Researcher: The target is a tail fiber assembly protein from Enterobacterales, with this sequence: METYSYSAATNAFYADSMRESYTHWPSDALEVSEDIFATYSGASPEGKVRVASKKGLPAWIDIPAPSPEEYRKQAEMKLSELITQANQEIQPLQYALELNMANDEEIQLYNAWRRYSVLLRRADISTAPNVEWPISPA

The starting design is an 85-residue minibinder: MIEEIIKKLENGEVEFEVESKRYGRKFKVKVKKTDRYYIIEVYDLEQGIPMPSLLNRKASEKELERMLEAKILEAELNVERRLKQ

Where does it sit?

Modeller: The binder's third and fourth strands cover a largely hydrophobic target patch around Tyr4, Tyr14, Met18 and Tyr22. Its second helix lies against target Val49 and Arg50, and a loop reaches target Pro64 and Glu70. All structures and binding effects here are computed, not measured.

Researcher: Call the best design so far the parent, with each mutant made from it. What does binder Pro52 to Phe do?

Modeller: Predicted affinity is about the same, so the parent stays. Proline, on the fourth strand, nestles against target Ala12, Tyr14 and Tyr22. Phenylalanine only grazes these and their neighbours, so its larger ring seems to add no useful packing.

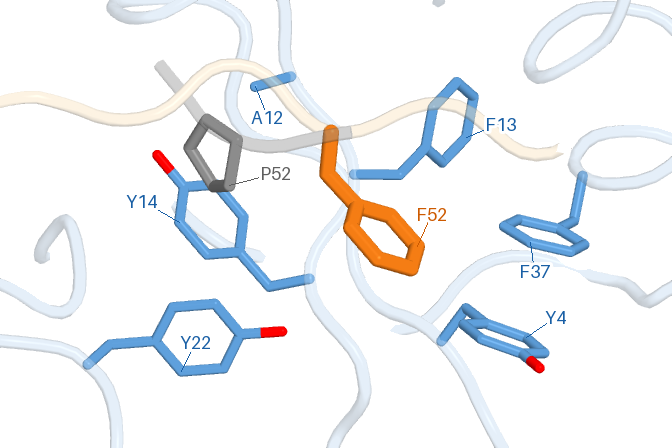
Pro52 to Phe, with the old side chain gray, the new one orange, and target residues including Ala12, Tyr14 and Tyr22 blue. These views use one predicted model apiece and draw its polar contacts as dashes; a bond that most other predictions lack is treated as absent in the text.

Researcher: And Ile39 to Val?

Modeller: Predicted binding is essentially unchanged, and isoleucine stays. Shortening this third-strand side chain loosens its contact with target Met18, apparently at little cost.

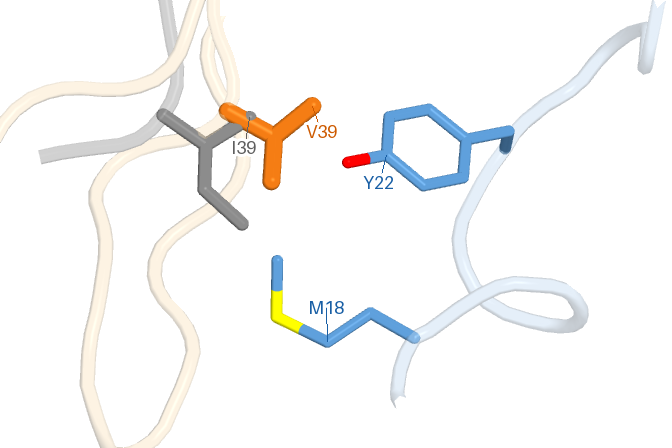
Ile39 to Val beside target Met18 and Tyr22.

Researcher: What about Pro50 to Tyr?

Modeller: This mutation is predicted to strengthen binding, and the mutant becomes the parent. Proline, on the fourth strand, hardly reaches target Tyr14, whereas tyrosine lies against target Tyr14, Thr23 and His24. Its broad ring plausibly covers surface that proline leaves open. Binder Lys32 and Glu41 also gain hydrogen bonds to target Thr23.

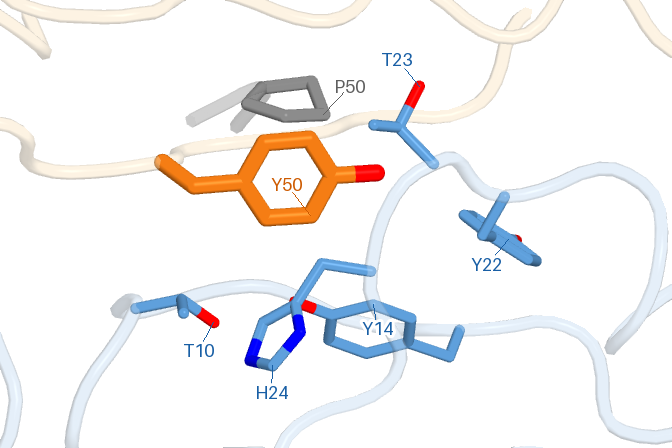
Pro50 to Tyr near target Tyr14, Thr23 and His24.

Researcher: How do Glu41 to Trp, Tyr50 to Asn and Lys84 to His fare together?

Modeller: Predicted affinity is lower, so none is kept. Glu41, on the third strand, loses its hydrogen bonds to target Thr23, the Tyr50 packing disappears, and Lys84, on the second helix, loses its salt bridge to target Glu70. No replacement makes a steady contact, and any of these losses could matter.

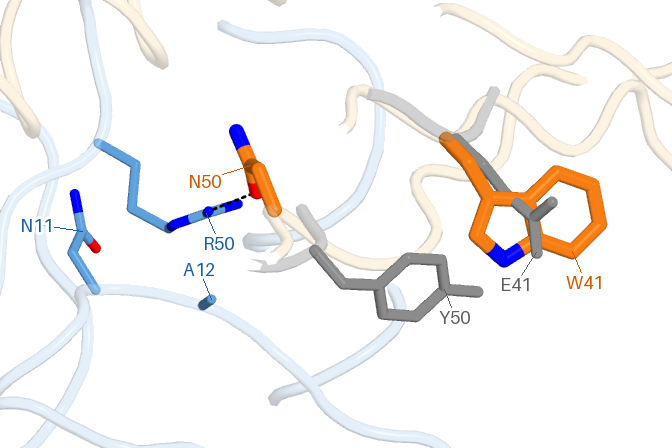
Tyr50 to Asn and Glu41 to Trp, with the old binder overlaid on the new pose, near target Asn11, Ala12 and Arg50.

Researcher: What does Lys32 to Arg do?

Modeller: It is predicted to weaken binding, and lysine stays. On the second strand, arginine keeps the hydrogen bond to the backbone of target Ser21 but loses the one to target Thr23. Binder Tyr50 also slips off target Tyr14. The charge is conserved, so the bulkier tip may fit this arrangement less well.

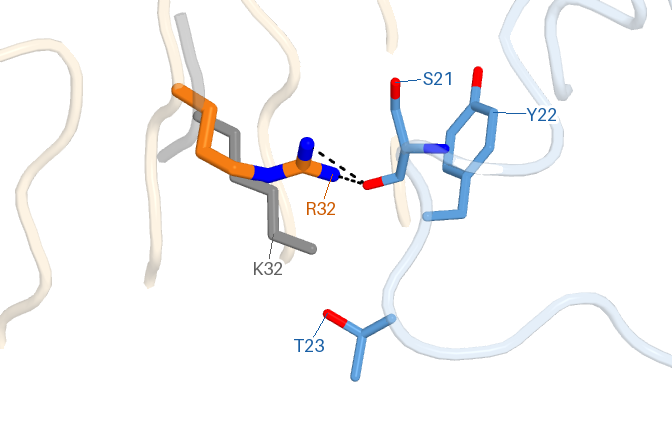
Lys32 to Arg beside target Ser21, Tyr22 and Thr23.

Researcher: And Lys32 to Arg with Asn78 to Val?

Modeller: That mutant is expected to be a weaker binder and is set aside. Arginine again misses target Thr23. On the second helix, Asn78 hydrogen-bonds to target Asn11 and the backbone of target Arg50, which valine's nonpolar side chain cannot do. Since arginine alone is already unfavorable, valine's share is unclear.

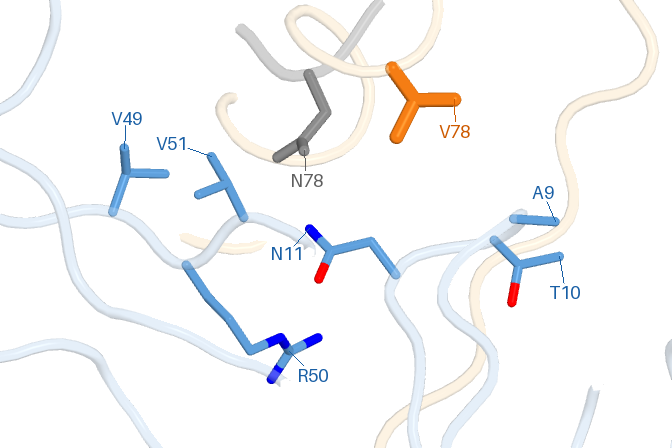
Asn78 to Val near target Asn11 and Arg50.

Researcher: What about Arg22 to Lys, Arg36 to Asn and Tyr50 to Met?

Modeller: They are predicted to destabilize the complex greatly, so the parent stays. In its loops, Arg22 hydrogen-bonds to the backbone of target Pro64 and Arg36 pairs with target Glu2, while Tyr50 supplies aromatic packing from the sheet. The mutant cannot be placed reliably on the target, so its contacts offer no explanation.

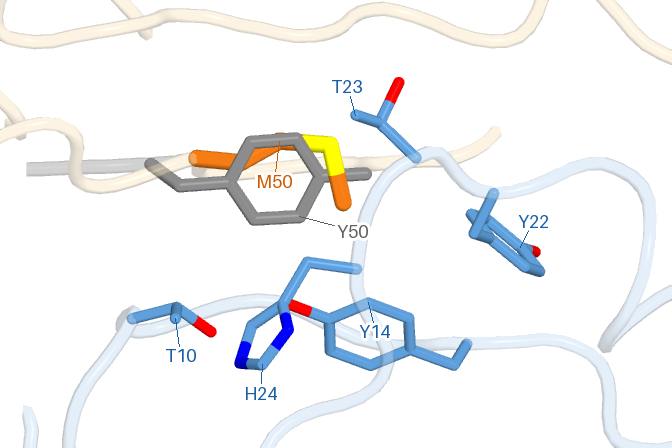
Tyr50 to Met with target Tyr14, Thr23 and His24.

Researcher: And Arg22 to Tyr, Tyr50 to His and Leu54 to Ile?

Modeller: Predicted affinity is far lower, and all are dropped. Besides altering Arg22 and Tyr50, this changes the branching of a fourth-strand side chain that rests against target Tyr4 and Ala15. The mutant's placement is again too uncertain to interpret, and no mutation can be singled out.

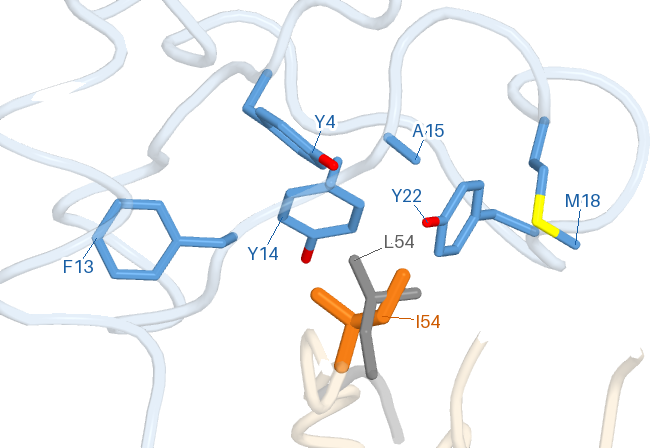
Leu54 to Ile near target Tyr4, Ala15 and Met18.

Researcher: What happens with Ile39 to Leu and Lys71 to Arg?

Modeller: The pair is predicted to improve binding, and both are carried forward. Leucine touches target Met18, Ser21 and Tyr22, as isoleucine does in the parent. On the second helix, arginine adds a hydrogen bond to the backbone of target Gly42, though it remains near the like charge of target Arg50. Its guanidinium group suits exposed backbone carbonyls, but binder Leu54 also gains contact with target Met18, and either mutation could contribute.

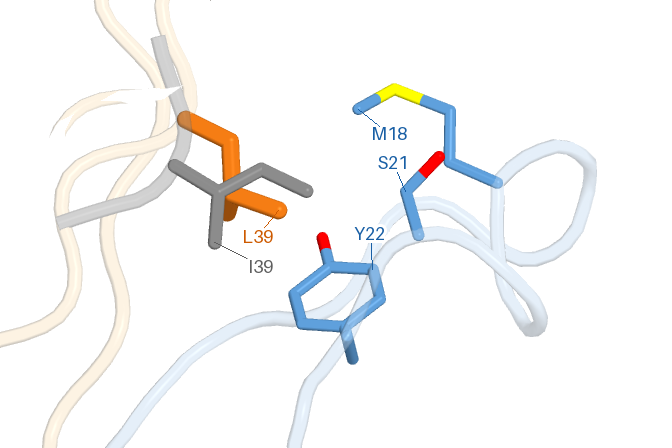
Ile39 to Leu beside target Met18, Ser21 and Tyr22.

Researcher: How about Leu39 to Asn, Ala70 to Gly and Arg71 to Thr?

Modeller: This is expected to be a much weaker binder, so it is discarded. Leucine's packing, arginine's hydrogen bond and alanine's light touch on target Ala43 and Ser44 all vanish, and the binder shifts. Glycine may also loosen the second helix, but the effects cannot be separated.

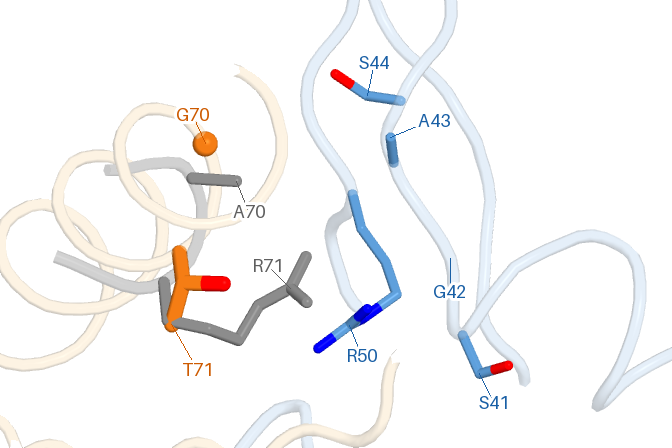
Arg71 to Thr and Ala70 to Gly near target Gly42, Ala43, Ser44 and Arg50.

Researcher: What do Val31 to Ile, Asn56 to Asp and Lys58 to Asn do?

Modeller: Predicted affinity is higher, making this the parent. The positions lie on the second strand, the fourth strand and a loop, and none contacts the target steadily before or after. A like-charge approach between binder Glu80 and target Glu70 disappears, but the contacts do not clearly explain the gain.

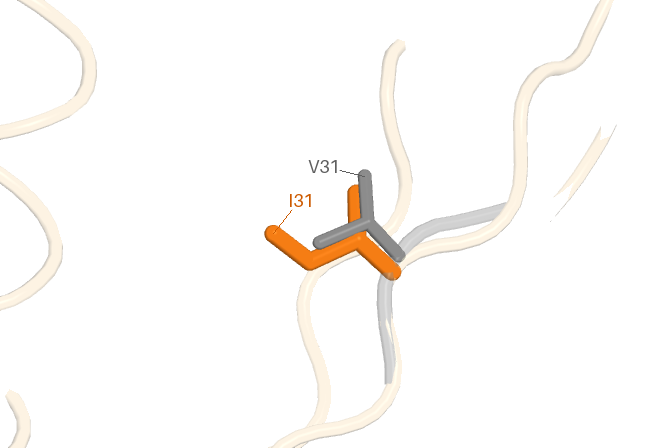
Val31 to Ile, with no target residue close enough to draw.

Researcher: And Lys32 to Arg with Thr34 to Val?

Modeller: Predicted affinity hardly moves, and neither is kept. Valine preserves threonine's loop contact with target Met18, and arginine preserves the bond to the backbone of target Ser21. In this parent Lys32 already lacks the bond to target Thr23, which may be why arginine is now tolerated.

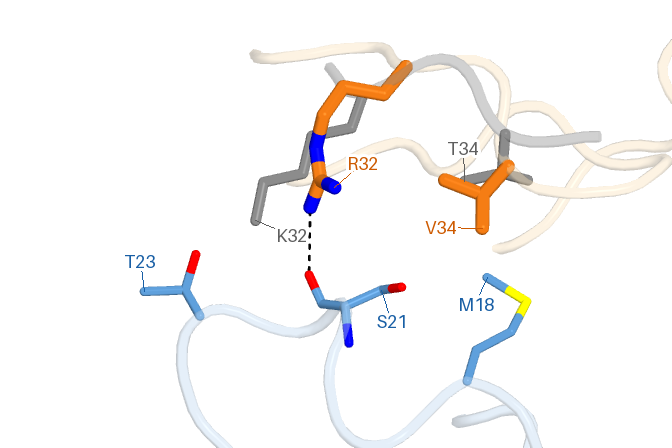
Lys32 to Arg and Thr34 to Val beside target Met18, Ser21 and Thr23.

Researcher: What about Leu54 to Glu with Arg82 to Trp?

Modeller: They are predicted to impair binding severely, so the parent stays. Leucine sits among target Tyr4, Ala15, Met18 and Phe37, and glutamate trades that packing for a hydrogen bond to target Tyr22. Binder position 82 only brushes target Ala9 either way. A charge in the hydrophobic patch is the likelier cause, though it is not tested alone.

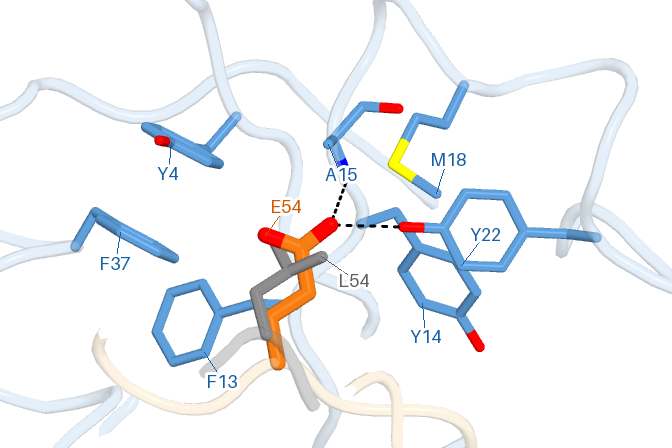
Leu54 to Glu among target Tyr4, Ala15, Met18, Tyr22 and Phe37.

Researcher: What does Arg71 to Leu do?

Modeller: It is predicted to destabilize the complex, and arginine is retained. Arginine here hydrogen-bonds to the backbones of target Ser41 and Gly42, while leucine finds no lasting contact. Those bonds seem to outweigh any repulsion from target Arg50.

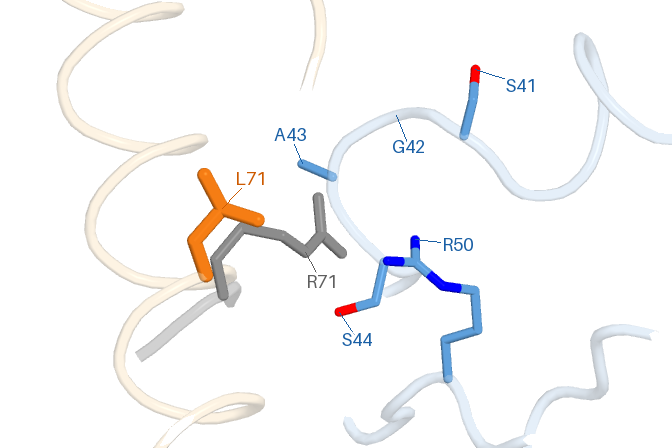
Arg71 to Leu near target Ser41, Gly42 and Arg50.

Researcher: How do Tyr37 to Leu, Glu41 to Lys and Pro52 to Ser fare?

Modeller: Predicted affinity is much lower, and none is adopted. Tyr37, on the third strand, loses its hydrogen bond to target Tyr4, and the charge reversal at Glu41 removes its bonds to target Thr23. Serine gains packing and a backbone hydrogen bond with target Phe13 but gives up proline's contacts. Binder Thr34 and Leu39 also leave target Met18, suggesting a broad disturbance of the sheet's fit.

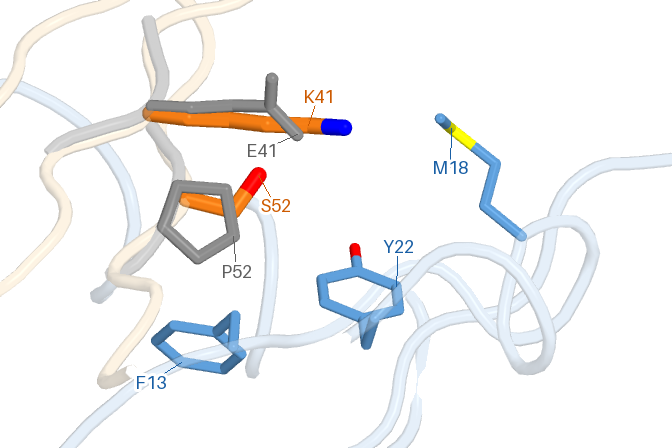
Pro52 to Ser and Glu41 to Lys, with the old binder overlaid on the new pose, near target Phe13, Met18 and Tyr22.

Researcher: And Arg22 to Tyr, Tyr37 to Phe and Tyr50 to Asn?

Modeller: Together they are predicted to weaken binding greatly, so the parent stands. Binder position 22 exchanges a hydrogen bond to target Pro64 and a salt bridge to target Glu70 for packing against target Pro66. The new phenylalanine only skims target Tyr4, and asparagine scarcely reaches target Thr10 and Tyr14. Losing both the loop's polar contacts and the ring at position 50 could account for the drop.

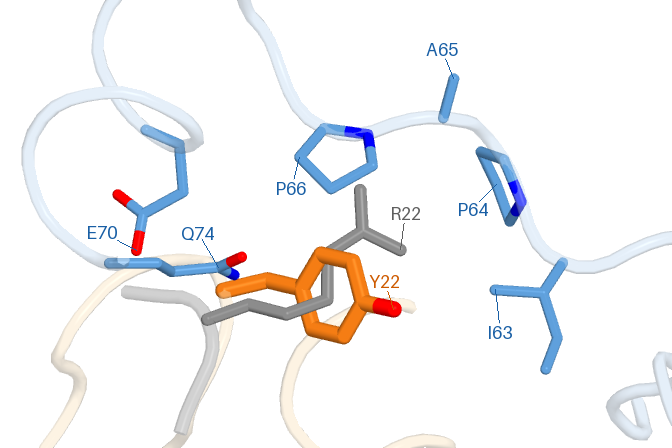
Arg22 to Tyr near target Pro64, Pro66 and Glu70.

Researcher: What about Thr34 to Val alone?

Modeller: It is expected to bind about equally well, and threonine stays. The similarly shaped valine keeps contact with target Met18 and adds target Ser21, so the hydroxyl appears dispensable.

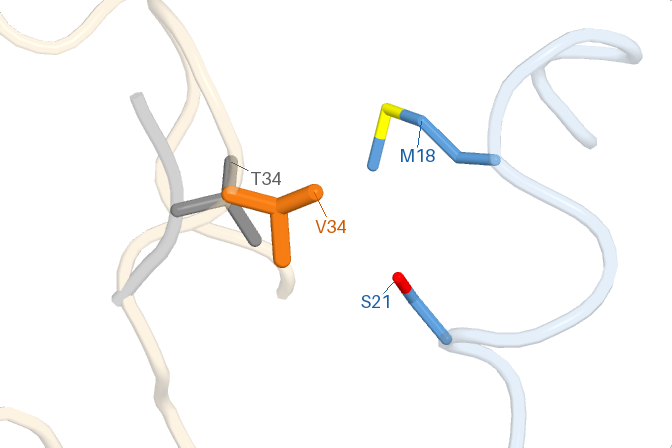
Thr34 to Val beside target Met18 and Ser21.

Researcher: And Tyr37 to Phe alone?

Modeller: Predicted affinity is similar, so tyrosine remains. Without the hydroxyl, the hydrogen bond to target Tyr4 goes, but the ring settles against target Met18, perhaps compensating. This suggests that the earlier triple mutant containing it suffers mainly from its changes at positions 22 and 50.

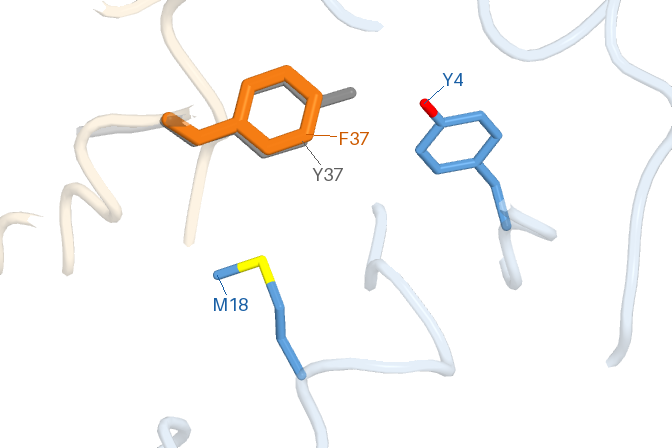
Tyr37 to Phe with target Tyr4 and Met18.

Researcher: What do Lys8 to Glu and Glu19 to Val do?

Modeller: They leave predicted binding about level and are not kept. These positions, on the first helix and first strand, make no steady contact with the target in either form.

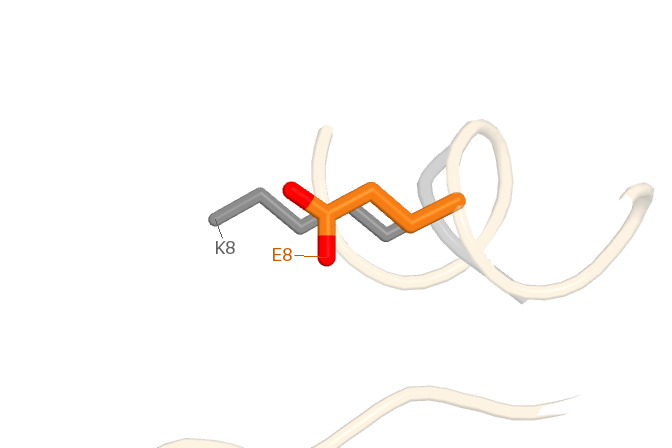
Lys8 to Glu, with no target residue near enough to show.

Researcher: Which design is best overall?

Modeller: The current parent, which combines Val31 to Ile, Ile39 to Leu, Pro50 to Tyr, Asn56 to Asp, Lys58 to Asn and Lys71 to Arg. Its predicted affinity is far higher than the starting design's, and its interface is modelled with confidence.

Its sequence is: MIEEIIKKLENGEVEFEVESKRYGRKFKVKIKKTDRYYLIEVYDLEQGIYMPSLLDRNASEKELERMLEARILEAELNVERRLKQ

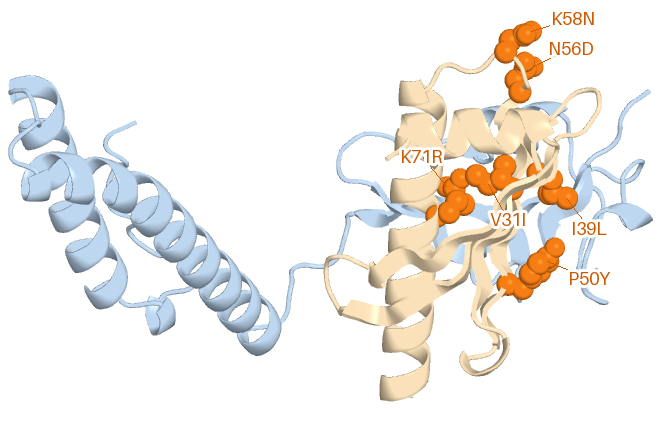
The whole final complex, with the target pale blue, the binder pale orange, and side chains that differ from the start as orange spheres.

Researcher: What does this target want from a binder?

Modeller: The predictions favor a hydrophobic sheet face bordered by hydrogen bonds. Tyrosine at binder position 50, against target Tyr14, Thr23 and His24, and arginine at 71, reaching the backbones of target Ser41 and Gly42, are each supported by a single mutation. Lysine at 32 does as well as arginine or better.

Combined mutants suggest keeping aliphatic side chains at 39 and 54 around target Met18, glutamate at 41 for target Thr23, and arginine at 22 for target Pro64 and Glu70. Binder Leu73, Glu74 and Leu77 cover target Val49, Arg50 and Ile63 with nonpolar packing and a salt bridge, though no mutant tests them. Valine at 34 and phenylalanine at 37 or 52 are tolerated without predicted gain.

The predictions disfavor leucine at 71 and, with the caution due to combined mutations, charged or polar side chains at 39 and 54 and replacements for Arg22, Glu41 or Tyr50.